# Substitutions in a minibinder against an archaeosine synthase PUA domain

The target is the PUA domain of archaeosine synthase subunit alpha from Thermoplasma acidophilum.

Target sequence: LGKFTINKASADMFIKNGKFLVEIDDFKPTSNVYAMGVVDATEDIRQEDEVVLVHSGEVRGVGIAKMPARAMIELKKGIAVKVR

Starting binder sequence: PVVHQVALRRSPSDEVLDERMQEIIERLLGPPFGGAAEIEEGDDPDVREIAVEADDHVLAVEFDRRTRTVTVQSNVPGVTPARVDAVVRDVLQ

Folding the sequences together gives this model.
């Protein structure tokens, strides 16, 4: 369990450091976050990185990036994050 | 773009779920969308997904059995939260 998911302490650290964060709209993600739904993403994210999904400073989920941050922001389609 | 979630009072049966999710897409996009929708099983067996992607547009419908929640994500013009809410409830209530 711990080796497959970001725990609370890890998520807090990502938020403090401003790294591996994907800003989304006000919803609870379930399976996929599509690129069109990404508001912002920290530039350090590469494909297959673990990321924290946030909205207004709150953790909304954790998942695996399916594209780098720039693609999340620029593309209108495709899955940006697969939610765990 | 729109992200809208609808909590259902009861779960549709597995037997009709795919048909009902496709009906949601057809109502939101308008017929005929050509049957381009693909149902995908993700890594989570409790979540059923169907999405249409064409040109620069996406309409995705997900159902999470654990929470009985439908999530619709779209940048298709004319797909609004109010429209999504009405269609989802009419098809799946």

All structures and binding effects described here are computed predictions, and none has been measured.

## D43→I, E49→D, D64→I

Q: Would you keep or drop a binder mutant with D43→I, E49→D and D64→I?

A: Drop it; predicted binding suffers badly. In the parent, the best design so far, E49 on strand 2 hydrogen-bonds to target N32, while D43 in a loop and D64 on strand 3 graze target K82 and T30, respectively. The mutant cannot be placed reliably. The shorter aspartate may fall short of N32, but no substitution is tested alone.

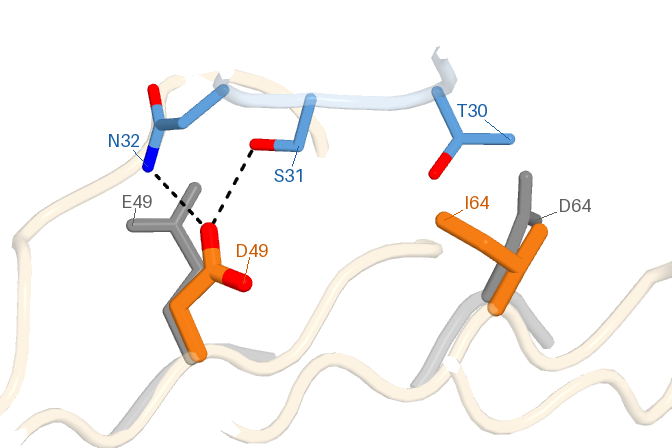
E49→D and D64→I, with old side chains in gray, new ones in orange and target T30, S31 and N32 in blue. In every panel, a dashed line is a polar contact in that particular model; some don't hold up in repeat predictions, and the text doesn't count them.

## F33→Y

Q: I'm tempted to drop F33→Y. Would I miss a better binder?

A: No, it is predicted to bind about the same, and the parent stays. With or without the hydroxyl, this ring on the binder's helix 2 makes no lasting target contact.

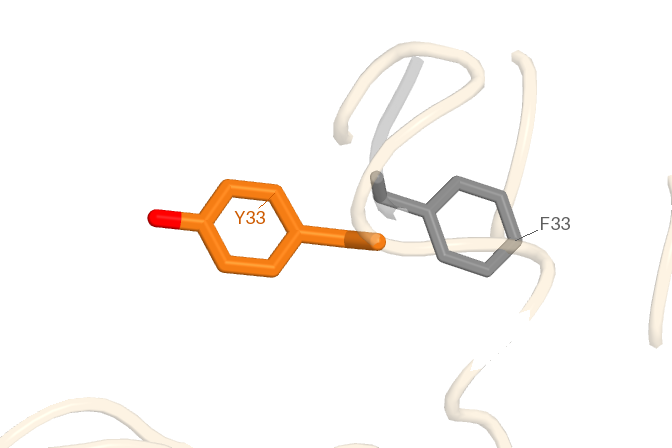
F33→Y, with no target residue close enough to draw.

## D55→Q

Q: Suppose D55→Q were present. Would this be a poorer binder?

A: No, it is modelled as about equally good, so the parent stays. This binder loop residue hydrogen-bonds to target K77 through its own backbone in both versions, which probably explains the tolerance.

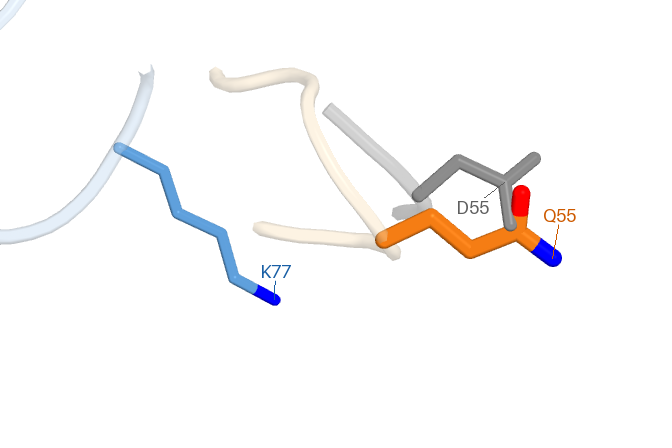
D55→Q beside target K77.

## D43→K, D64→N, Q73→M

Q: Would you keep or drop D43→K with D64→N and Q73→M?

A: Drop it; computed binding falls sharply, and no dependable complex emerges. Binder D43 and D64 only brush the target, but Q73 on strand 4 rests against target Y34 and hydrogen-bonds to the backbone of N32 and Y34. Methionine cannot replace those amide bonds, a plausible cause, though the other substitutions may contribute.

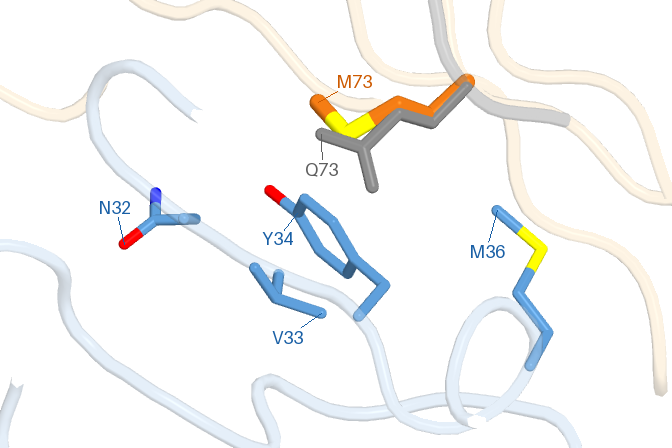
Q73→M laid onto the parent's pose, near target N32, V33, Y34 and M36.

## D56→S, V58→W, E62→M

Q: Would dropping the mutant with D56→S, V58→W and E62→M mean missing a better binder?

A: No, drop it; predicted binding declines steeply. The parent's loop residue D56 touches target K76. On strand 3, V58 nestles against target Y34, M36 and K77, while E62 hydrogen-bonds to target T30 and the S31 and N32 backbone. The mutant has no trustworthy placement. Tryptophan may crowd its site and methionine would forfeit those bonds, but the effects cannot be separated.

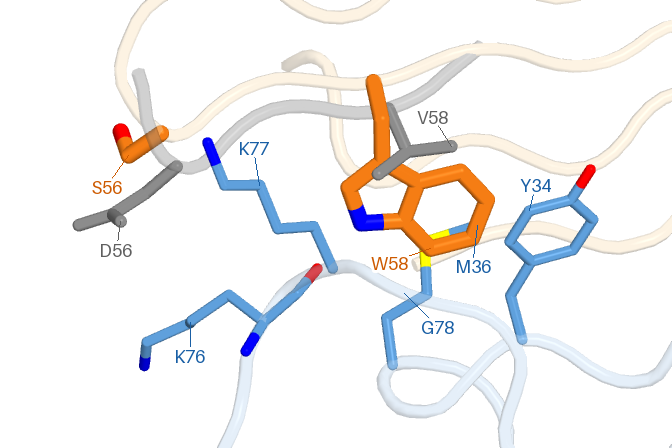
V58→W and D56→S near target Y34, M36, K76 and K77.

## V3→K

Q: Suppose V3→K were present. Would the binder be poorer?

A: Yes, it is predicted to be much poorer. V3 on strand 1 lies against target F27, and with lysine the binding arrangement becomes uncertain. A long, charged side chain probably suits that aromatic ring less than a compact, nonpolar one.

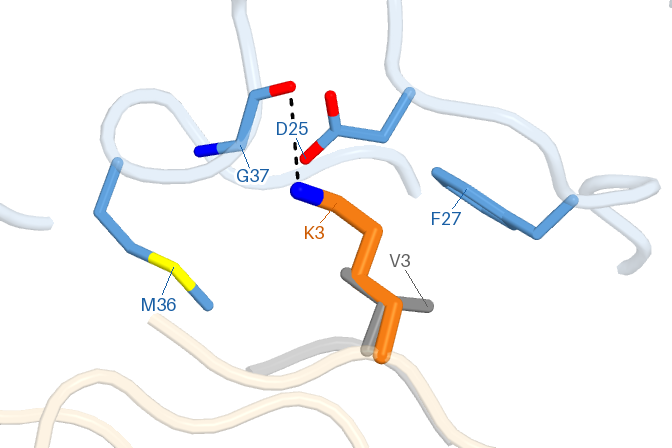
V3→K near target D25, F27, M36 and G37.

## P1→I

Q: Would you keep P1→I or drop it?

A: Drop it; modelled binding suffers. The binder's first residue only skims target M36, yet the mutant lacks a reliable placement. So faint a contact does not explain the loss.

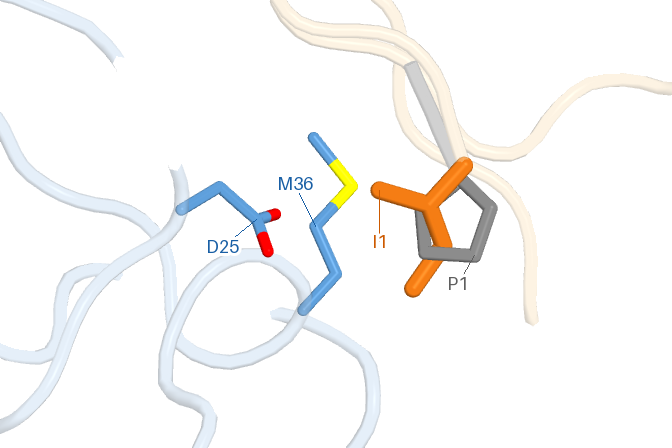
P1→I near target D25 and M36.

## Q22→R

Q: I'm tempted to drop Q22→R. Would I miss a better binder?

A: Yes, keep it; it is predicted to bind better and becomes the parent. Neither residue at this helix 1 position holds a target contact. Elsewhere, binder T71 meets target F27, and binder Q73 loses its bond to the target's Y34 backbone. These shifts leave the gain unexplained.

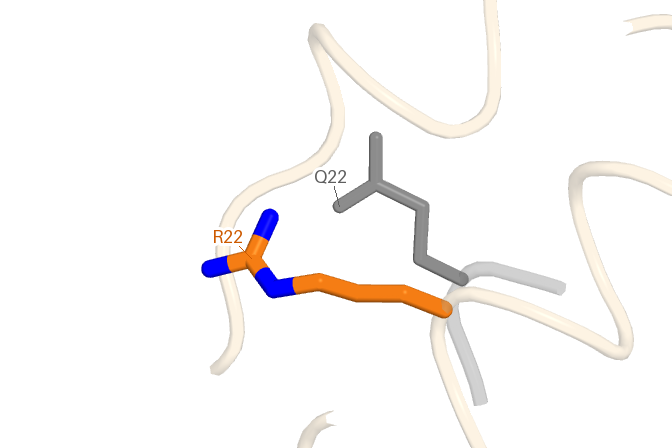
Q22→R, with no target residue near enough to show.

## E62→F

Q: Suppose E62→F were present. Would this be a poorer binder?

A: Yes, a far poorer one, by prediction. Binder E62 hydrogen-bonds to target T30 and N32 and to the backbone of S31 and N32. The mutant finds no convincing fit, presumably because a bulky, nonpolar ring cannot satisfy this polar loop.

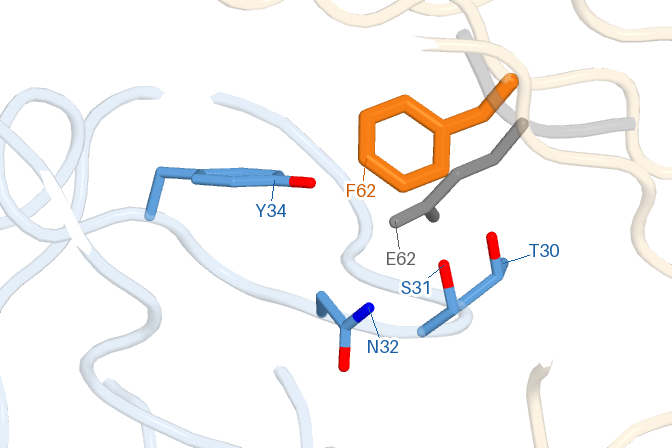
E62→F near target T30, S31, N32 and Y34.

## P32→G

Q: Would you keep P32→G or drop it?

A: Drop it; predicted binding suffers greatly. This position in the binder's helix 2 has no stable target contact either way. Binder E49 gains contacts with target N32 and Y34, while binder T71 leaves target F27. The contacts give no clear cause, though flexible glycine may loosen the fold.

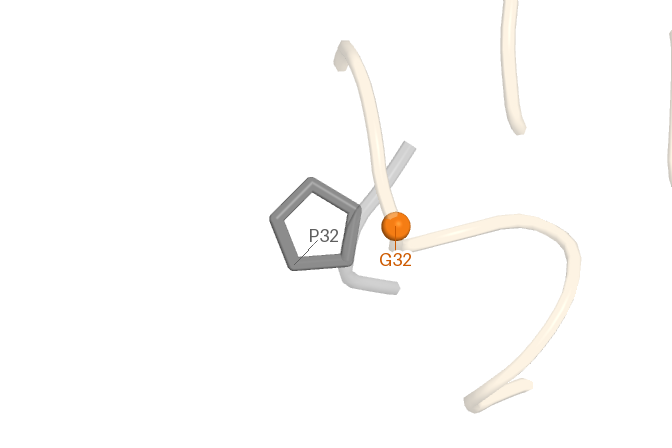
P32→G, with no target residue within drawing range.

## G42→S

Q: If I left G42→S off the panel, would I miss a better binder?

A: No, drop it; computed binding declines sharply. Unlike glycine, serine in this binder loop brushes target S31. Binder E49 gains contacts with target Y34, but binder Q5 and T71 stop resting on target F27. Reduced cover of that ring may contribute.

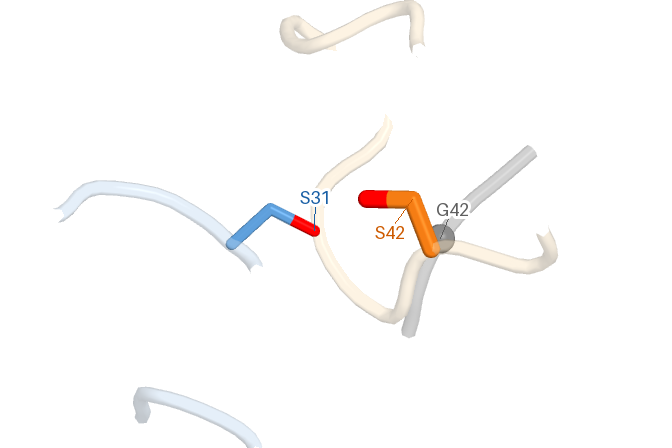
G42→S beside target S31.

## G42→S, H57→V, E62→Q

Q: Suppose G42→S, H57→V and E62→Q came together. Would the binder be poorer?

A: No, it is predicted to be better, and all three enter the parent. Binder S42 has no lasting target contact, and V57 on strand 3 gives up histidine's faint touch on target K77. Q62 still lies against target S31 but, of glutamate's hydrogen bonds, retains only that to the N32 backbone.

Binder P1 settles against target M36, and binder E49 gains contacts with target N32 and Y34. Binder D55, D56 and T71 lose contacts with target K77, K76 and F27, respectively. Since G42→S alone fares badly, the gain probably involves the other substitutions or their combination.

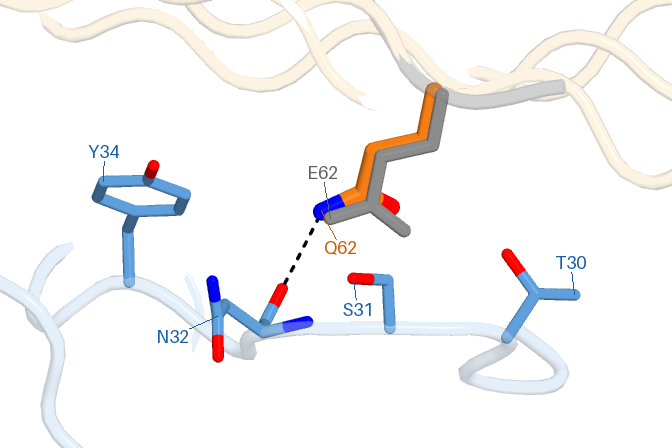
E62→Q near target T30, S31, N32 and Y34.

## D64→L

Q: Would you keep D64→L or drop it?

A: Keep it; predicted binding improves, making this the parent. Both side chains lie against target T30, but leucine may suit threonine's methyl group better than a carboxylate does. Binder T69 also meets T30, and binder Q62 gains hydrogen bonds to target T30 and the S31 backbone, although binder E53 parts from target Y34.

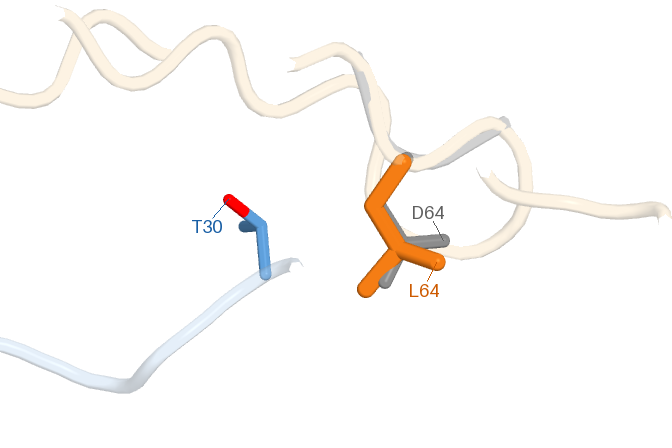
D64→L beside target T30.

## V3→T, V58→W, Q62→L

Q: I'm tempted to drop V3→T with V58→W and Q62→L. Would I miss a better binder?

A: No, drop it; expected binding plunges, and the complex is uncertain. Threonine brings a hydroxyl toward target F27, tryptophan adds bulk beside target Y34, M36 and K77, and leucine cannot make glutamine's bonds to the target's T30–N32 loop. Any could be responsible. Both mutants carrying V58→W fare badly, but both also lose the polar group at binder position 62.

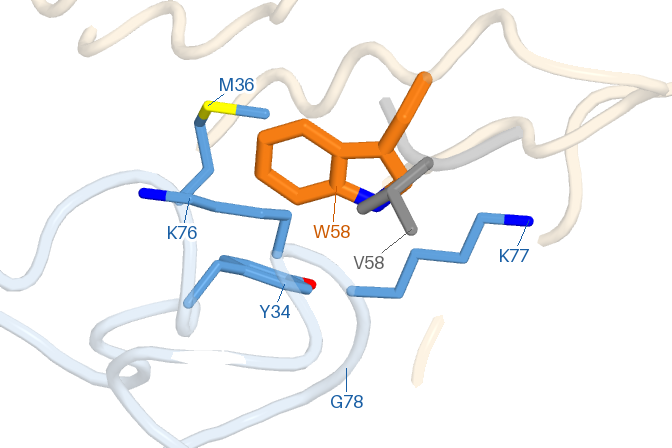
V58→W near target Y34, M36, K76 and K77.

## A60→I

Q: Suppose A60→I were present. Would this be a poorer binder?

A: Yes, it is modelled as far poorer. This strand 3 position touches target Y34 before and after, but binder V58 loses that ring. Binder P1 leaves target M36, and binder D56 loses its salt bridge to target K77, while a new one links binder D43 to target K82. The larger side chain may wedge the surfaces apart.

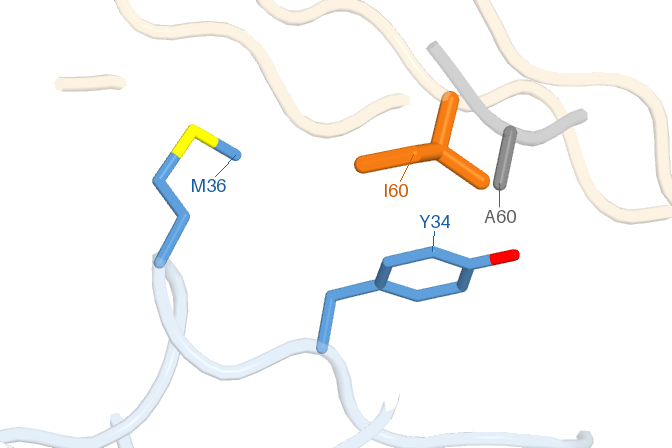
A60→I near target Y34 and M36.

## E49→F

Q: Would you keep E49→F or drop it?

A: Drop it; predicted binding suffers severely. The parent's E49 hydrogen-bonds to target S31, N32 and Y34 and lies against the latter two. Phenylalanine cannot supply those bonds, which likely explains why no credible complex appears.

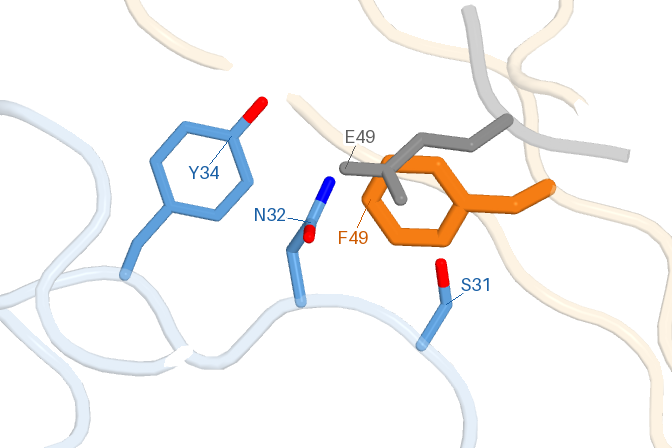
E49→F near target S31, N32 and Y34.

## Q62→E

Q: Would dropping Q62→E mean missing a better binder?

A: No, drop it; computed binding declines greatly. Glutamate keeps glutamine's contacts with target T30, S31 and N32. However, binder E49 loses its bond to target S31 and its close fit against N32, and binder T69 leaves target T30. Carboxylates at binder positions 49 and 62 may repel each other at the same loop. Earlier parents accommodate that pair, but this background favors the neutral amide.

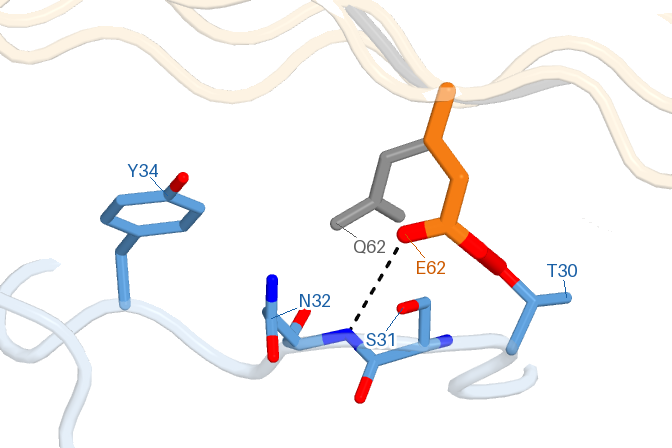
Q62→E near target T30, S31, N32 and Y34.

## What this target wants from a binder

The best design carries Q22→R, G42→S, H57→V, E62→Q and D64→L. It is predicted to bind far better than the start, with a confidently modelled interface.

Final binder sequence: PVVHQVALRRSPSDEVLDERMREIIERLLGPPFGGAAEIEESDDPDVREIAVEADDVVLAVQFLRRTRTVTVQSNVPGVTPARVDAVVRDVLQ

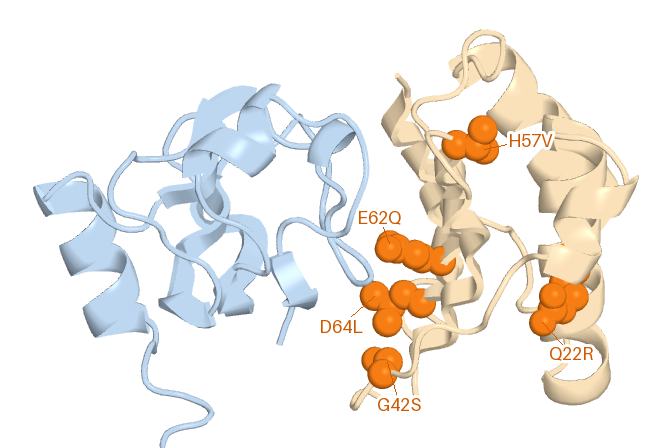
The final complex, with the target pale blue, the binder pale orange and side chains that differ from the start as orange spheres.

The predictions favor polar partners for the target's T30–Y34 loop: glutamate at binder position 49 and glutamine at 62 and, less directly tested, 73. Around them, they favor nonpolar binder residues of fitting size, with V3 against target F27, a small A60 against target Y34, V58 among target Y34, M36 and K77, and L64 against target T30. Binder Q5 and N75 add hydrogen bonds to the target backbone, and binder D56 pairs with target K77.

The predictions disfavor aromatic rings at binder positions 49 and 62, lysine at 3, and extra bulk at 60 and possibly 58. Positions with little target contact also deserve care, since P1→I, P32→G and G42→S each lower predicted binding when made alone.